The target is ribosome modulation factor from Achromobacter: MEKDIQNQGAQAARNGWSLFDCPYLRAQQMPGHTGEPISEWRAKVAAWEAGWKMEVESWLGRSQPPAVVRDTPVMH

The starting antibody Fv, with its heavy (HC) and light (LC) chains each numbered sequentially: VH: QVQLQESGPGLVKPSQTLSLTCSFSGFSLTNRRLQYGWIRQPSGKGLEWLAYISGGGRINYNPSLKSRLTISKDTSKNQVSLKITSVTAADTAVYFCARGNVLATDYWGQGTLVTVSS VL: DIQMTQSTSSLSASVGDRVTITCRASQRVSKVVAWYQQKPGKAVKLLIYYASRLESGVPSRFSGSGSGTDYTLTISSLQQEDFATYFCQQMYDAPLTFGQGTKLEIK

A model of the two together, with the target as the first chain:
């Protein structure tokens, strides 16, 4: 679960999603709507953010981010 | 050469709709890693982000203004437009169009002044 | 909303001085901070992104640092052309808020 959500965050960064576009921050995905424990929800948000940050930090050391992602697409 | 040029009405009466257009050149509006939109600055005041639309069409609005904002993108004309409904004197500002990615806004237009006059 | 606070609204310095401008976030913004230069009659210019990354074409006398809630922009040797207003911005959470600005005046 955590690694899958991390990969989702990394893919979101590659597609130009901001951190505030995190799908788990949408009202329908929050504990007040889903009924899940707050701790489980926080773990999903943290995992997604970690994946996003890992991706943008891989761009460090370049003048501009790559225009095209070179990674093999993940089956959806 | 990357260029961004705002076009706006200059003067708008209170309660009317403010319409702005930004014309982009030097690149297309289809790159999913980029976003395009609007930031404003009232005279002698700070900058306020209004909205971004991504190359893939994803839209984000400033939540405090969302009910009055509409952003749209016309890729064939290489233009991004913003409408602000029910304007008041508080909407008087210089309006900048802008381009960026998720980390920063790397290109700004020169800005266009819009005055809301009663 | 995340508030970005630049505690100094105006700063005077001489050519050759080292200048530091600070920006404090009301909560952690995880280095998703950019710095901009605004001059009258000119387009706003990006200087620094991701807290410390120098934008292409920006002179190396500009640098950025910080983490958590505290971020700084430094000009190591002030030049005549650096007279401007400087803004920080966070892009961690919407709305994408800016600091109030620091006007740098050269003596």
């Amino acid at each position: 679960m955590e690694k899958d959500i991390q990969n989702q965050g990394a893919q979101a960064a590659r597609n130009g999603w901001s951190l505030f576009d995190c799908p788990y921050l949408r009202a329908q995905q929050m504990p007040g709507h889903t009924g899940e424990p707050i701790s489980e929800w926080r773990a999903k948000v943290a995992a997604w953010e970690a994946g996003w940050k890992m991706e943008v930090e891989s761009w460090l050391g370049r003048s501009q981010p790559p225009a095209v992602v070179r990674d093999t697409p993940v089956m959806h | 050469q990357v260029q961004l040029q705002e076009s706006g009405p200059g003067l708008v009466k209170p309660s009317q709709t403010l319409s702005l257009t930004c014309s982009f050149s030097g690149f297309s509006l289809t790159n999913r890693r980029l976003q395009y939109g609007w930031i404003r600055q009232p005279s002698g005041k700070g900058l306020e982000w209004l909205a971004y639309i991504s190359g893939g069409g994803r839209i984000n609005y400033n939540p405090s203004l969302k009910s009055r904002l509409t952003i749209s993108k016309d890729t064939s004309k290489n233009q991004v437009s913003l409408k602000i409904t029910s304007v008041t004197a508080a909407d008087t500002a210089v309006y900048f169009c802008a381009r960026g990615n998720v980390l920063a806004t790397d290109y700004w237009g020169q800005g266009t002044l819009v005055t809301v006059s009663s | 909303d995340i508030q970005m606070t630049q505690s100094t609204s105006s700063l005077s310095a001489s050519v050759g001085d080292r200048v530091t401008i600070t920006c404090r976030a009301s909560q952690r913004v995880s280095k998703v901070v950019a710095w901009y230069q605004q001059k009258p009659g000119k387009a706003v210019k990006l200087l620094i992104y991701y807290a410390s990354r120098l934008e292409s074409g920006v002179p190396s006398r500009f640098s950025g640092s910080g983490s958590g809630t505290d971020y700084t922009l430094t000009i190591s040797s002030l030049q005549q052309e650096d007279f401007a207003t400087y803004f920080c911005q966070q892009m961690y959470d919407a709305p994408l808020t800016f600091g109030q600005g620091t006007k740098l005046e050269i003596k």

Every structure and change in binding here is computed rather than measured.

Does changing HC valine 102 to isoleucine and LC aspartate 93 to isoleucine disrupt association with the target? No, predicted association is about the same. HC Val102 rests against target Gly16, Trp17, Ser18 and Trp52, and the longer isoleucine trades Ser18 for Trp59. Either residue at LC 93 only grazes target Phe20. The binder shifts, with gains and losses that may cancel, and neither substitution is kept.

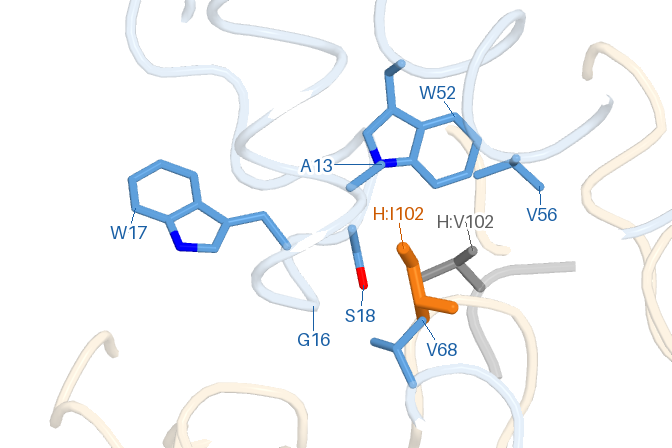
HC valine 102 (gray) to isoleucine (orange), with target residues in blue, including Gly16, Trp17 and Trp52. Throughout, dashed lines are the polar contacts of just the one model drawn; only those that persist from model to model count as bonds in the text.

What's the effect of HC arginine 32 to serine on predicted binding? Neutral. Both residues merely brush target Asn15 and Gly16, so the long, charged side chain seems to add little. We stay with the starting design.

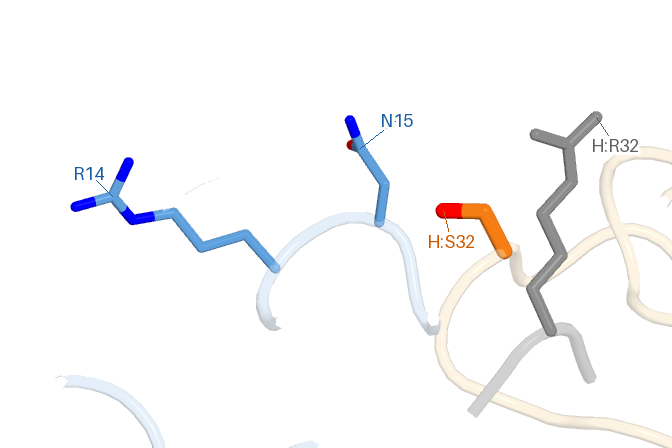
HC arginine 32 to serine, near target Arg14 and Asn15.

If we change LC valine 32 to alanine, would you call the result a stronger or weaker binder? Weaker, by prediction, so valine stays. Its branched side chain lies against target Trp52, and alanine is probably too short to cover that ring. The mutant cannot be placed reliably, so its contacts are unknown.

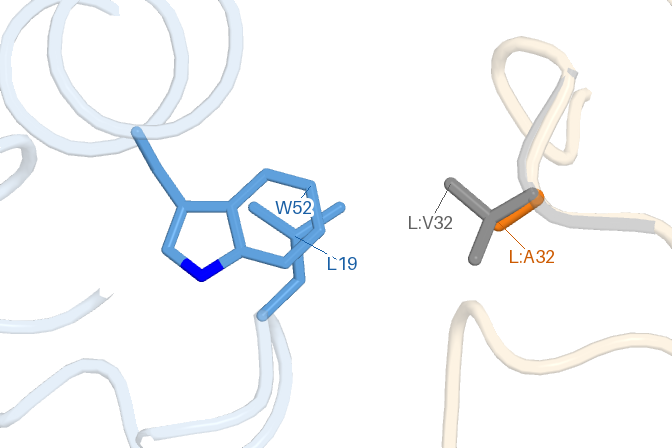
LC valine 32 to alanine, overlaid on the earlier pose beside target Leu19 and Trp52.

Does HC arginine 58 to tyrosine, with LC methionine 91 to leucine, disrupt association? Yes, predicted association is disrupted, and both are dropped. HC Arg58 hydrogen-bonds to the backbone of target Gly16, lies against Trp17 and forms a salt bridge with Asp21, whereas LC Met91 only skims target Phe20. Tyrosine cannot supply that charge, which makes it the likelier cause, though the mutant has no dependable structure to check.

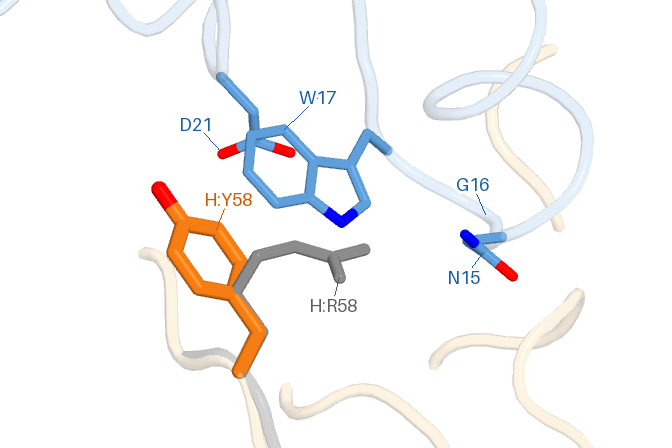
HC arginine 58 to tyrosine, overlaid on the earlier pose near target Gly16, Trp17 and Asp21.

What's the effect of pairing HC arginine 58 to tyrosine with LC aspartate 93 to isoleucine? Negative for predicted binding, again without a trustworthy pose, and neither is kept. LC Ile93 was tolerated in the first mutant, while HC Tyr58 now appears in two setbacks. That points toward the loss of arginine's interactions, without isolating it.

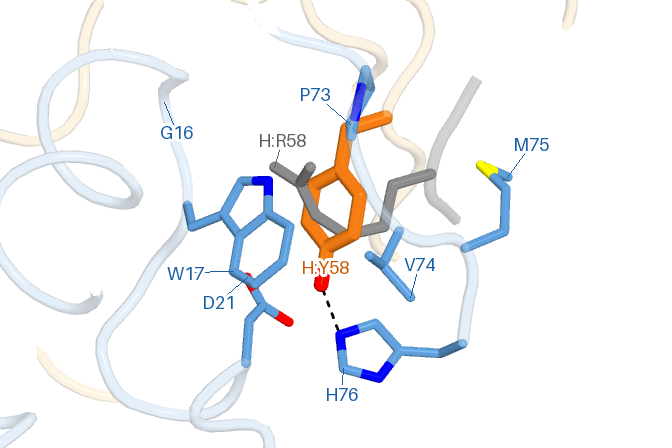
HC arginine 58 to tyrosine, with target Gly16, Trp17, Asp21 and Pro73 through His76.

With HC arginine 33 to tyrosine and LC tyrosine 50 to arginine, would you expect a stronger or weaker binder? Weaker, the model says, so we keep neither. HC Arg33 leans on target Trp59 and Pro66. LC Tyr50 covers target Val56, Glu57 and Leu60 and hydrogen-bonds to the glutamate. Arginine might complement that charge yet fit the nonpolar neighbors less well, but the mutant's placement is too uncertain to assign blame.

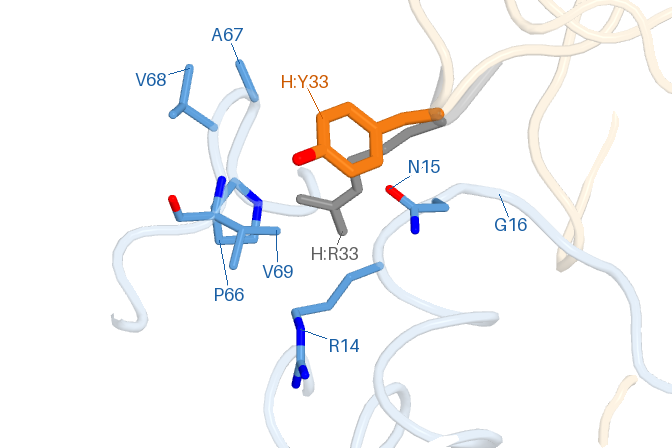
HC arginine 33 to tyrosine, overlaid on the earlier pose near target Arg14, Gly16 and Pro66.

Does HC glutamine 35 to lysine, with LC alanine 94 to isoleucine, disrupt association? No, it is predicted to promote it. HC Gln35 hardly reaches target Gly16 and Ser18, while the longer lysine donates a hydrogen bond to Ser18. LC 94 still meets target Phe20, now with more hydrocarbon to offer the ring. Either could help, and both enter the best design so far.

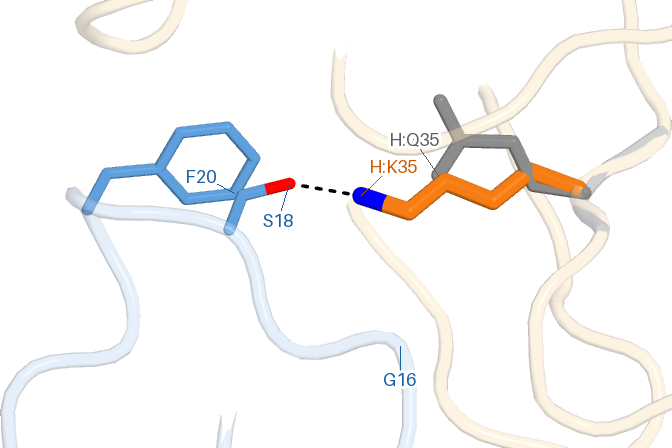
HC glutamine 35 to lysine near target Gly16, Ser18 and Phe20, with the old binder overlaid on the new pose.

How does LC lysine 31 to aspartate affect predicted binding? Positively. The lysine has no consistent partner, whereas aspartate makes light contact with target Lys53, and neighboring LC Ser30 gains a backbone hydrogen bond to that residue. Replacing a positive charge near Lys53 plausibly lets the loop settle closer. We carry it forward.

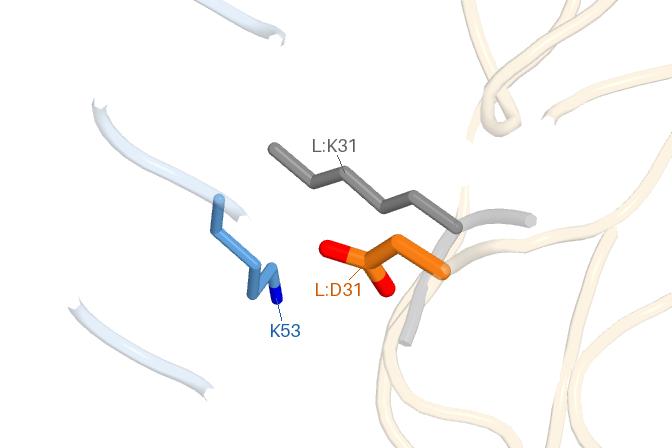
LC lysine 31 to aspartate, beside target Lys53.

Would HC arginine 33 to tyrosine plus LC arginine 28 to glycine give a stronger or weaker binder? Weaker in prediction than the best design so far, which stands. HC Arg33 by now contacts target Arg14 and bonds to its backbone. Tyrosine preserves this and adds target Asn15, Gln64, Pro65 and Arg70. But LC Gly28 forfeits a salt bridge to target Glu49, and in the shifted pose LC Tyr49 and Tyr50 leave target Leu60, while LC Ser30 loses its backbone bond. These losses apparently outweigh the additions.

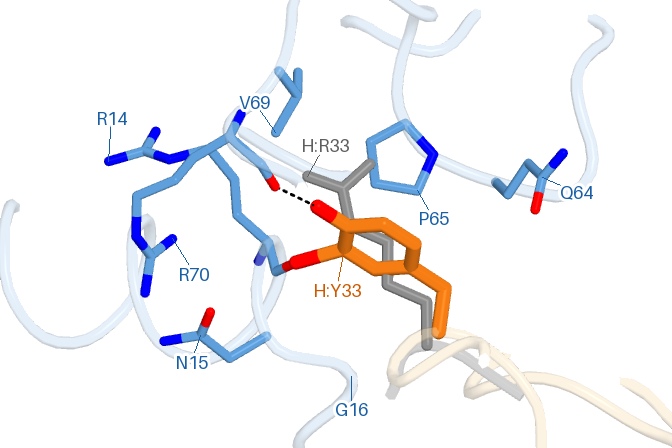
HC arginine 33 to tyrosine near target Arg14, Gln64 and Arg70, with the old binder overlaid on the new pose.

Does HC leucine 34 to phenylalanine, with LC isoleucine 94 to alanine, disrupt association? Yes, modelled association suffers, and both are discarded. HC 34 loses a faint contact with target Arg70, the binder moves, and LC Tyr49 comes off target Leu60. LC Ala94 still reaches target Phe20. A preference for the larger isoleucine would fit, but the phenylalanine could also be responsible.

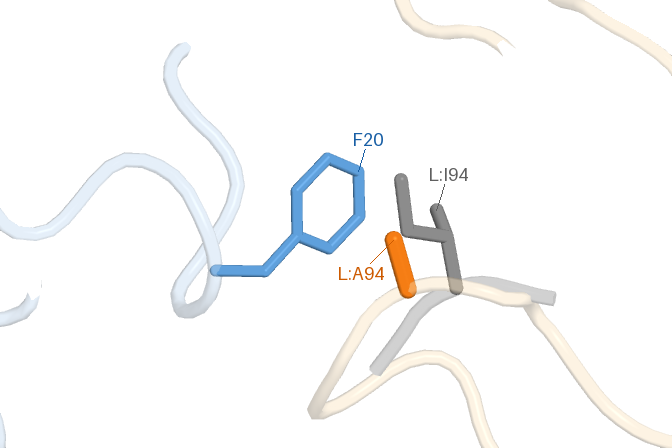
LC isoleucine 94 to alanine, beside target Phe20.

What's the effect of HC lysine 35 to tyrosine together with HC valine 102 to proline? Negative for computed binding, so neither stays. Tyrosine retains the bond to target Ser18, adds one to Asp21 and meets Phe20. Proline keeps target Gly16 but exchanges Trp52 for Trp17 and Ser18. The altered pose also brings LC Asp31 near the like-charged target Glu57. That repulsion, or the lost tryptophan contact, may explain the decline.

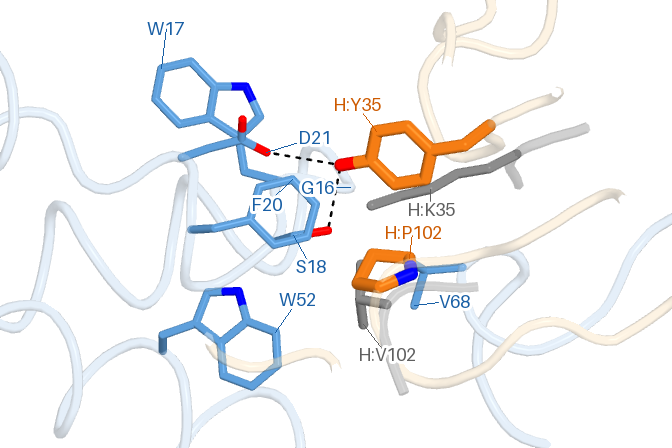
HC lysine 35 to tyrosine and valine 102 to proline, with target Ser18, Phe20, Asp21 and Trp52.

If we change HC phenylalanine 27 to proline and LC aspartate 31 to glycine, is the binder stronger or weaker? Neither; its predicted binding is comparable, and the best design so far stands. HC 27 has no lasting target contact either way, and LC Gly31 gives up the glancing one with target Lys53. This suggests the earlier gain at LC 31 owes more to removing lysine than to adding a negative charge.

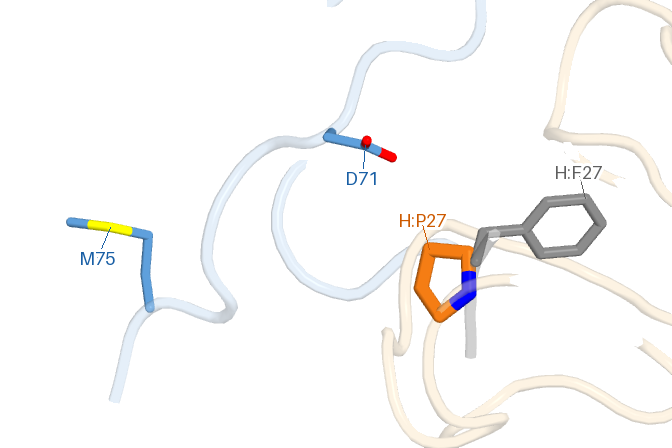
HC phenylalanine 27 to proline, with target Asp71 and Met75.

Does HC asparagine 31 to tryptophan, with LC arginine 28 to asparagine, disrupt association? Yes, in the prediction it does, and we keep neither. HC Asn31 grazes target Thr72, while tryptophan settles against Asp71. Meanwhile the binder shifts, and target Glu49 loses both its salt bridge to LC 28 and its hydrogen bond from LC Tyr92. Both mutants lacking LC Arg28 fare worse, suggesting its charge matters, though each carries another substitution.

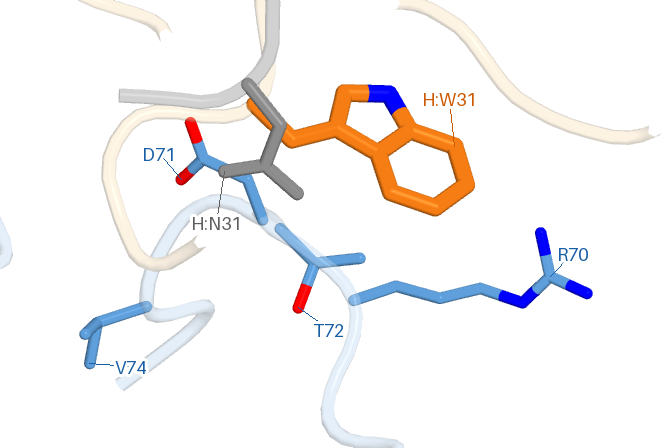
HC asparagine 31 to tryptophan, near target Arg70, Asp71 and Thr72.

What's the effect of LC arginine 53 to tyrosine and LC aspartate 93 to serine on predicted binding? Positive, and both are kept. LC 53 lies against target Leu60 before and after, LC 93 still only brushes target Phe20, and LC Ser30 gains packing against target Lys53, while HC Arg33 loses some with target Arg14. An aromatic ring may suit leucine better than a charged side chain does, but the contacts do not clearly explain the gain.

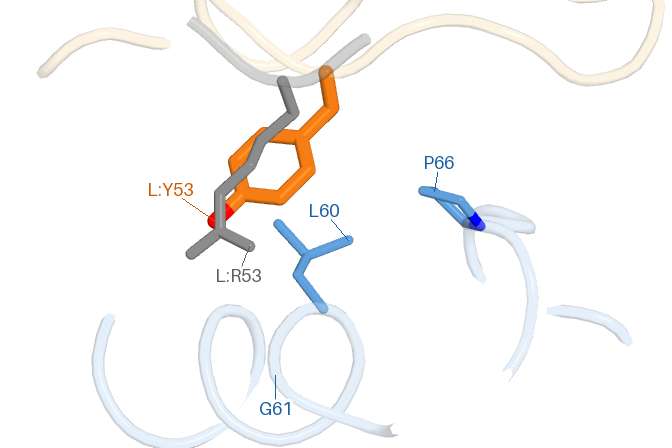
LC arginine 53 to tyrosine, near target Leu60, Gly61 and Pro66.

Would you call LC glutamate 55 to glutamine a stronger or weaker binder? Neither; it is predicted to be comparable. Neither residue engages the target consistently, and although the pose moves and HC Arg33 again rests on target Arg14, the substitution is not adopted.

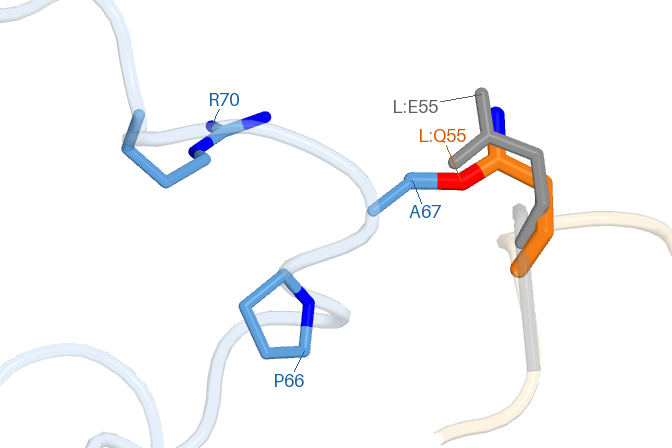
LC glutamate 55 to glutamine, with target Pro66, Ala67 and Arg70.

The best design overall carries HC Lys35 and LC Asp31, Tyr53, Ser93 and Ile94: VH: QVQLQESGPGLVKPSQTLSLTCSFSGFSLTNRRLKYGWIRQPSGKGLEWLAYISGGGRINYNPSLKSRLTISKDTSKNQVSLKITSVTAADTAVYFCARGNVLATDYWGQGTLVTVSS VL: DIQMTQSTSSLSASVGDRVTITCRASQRVSDVVAWYQQKPGKAVKLLIYYASYLESGVPSRFSGSGSGTDYTLTISSLQQEDFATYFCQQMYSIPLTFGQGTKLEIK

It is predicted to bind far better than the start, with moderate confidence in the modelled interface.

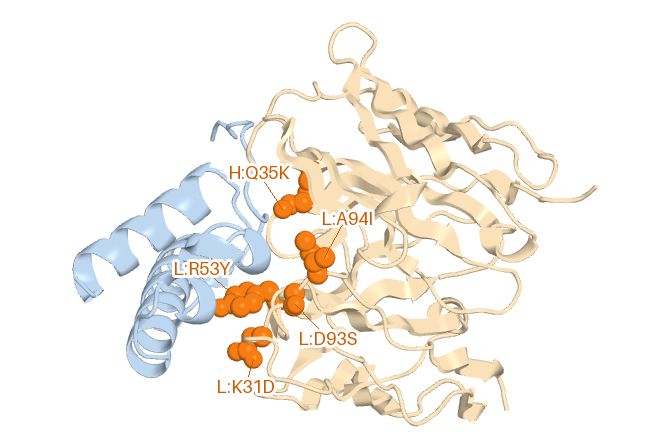
The final complex, with the target pale blue, the binder pale orange and the substituted side chains as orange spheres.

So what does this target want? The predictions favor nonpolar cover for its hydrophobic residues: HC Val102 and Leu103 on target Trp52, LC Ile94 and Leu96 on target Phe20, and LC Tyr49, Tyr50 and Tyr53 around target Leu60. They also favor well-placed polar partners, with LC Arg28 and Tyr92 for target Glu49, LC Ser30 for target Lys53, LC Tyr50 for target Glu57, and a donor such as HC Lys35 for target Ser18.

The single substitutions argue against lysine at LC 31 and against shrinking LC Val32. The paired ones, less directly, argue against removing LC Arg28, or placing tyrosine at HC 58 or proline at HC 102. Avoid, too, trading established contacts for new aromatic ones at HC 31, 33 or 35, since each mutant that does so is predicted to bind more weakly.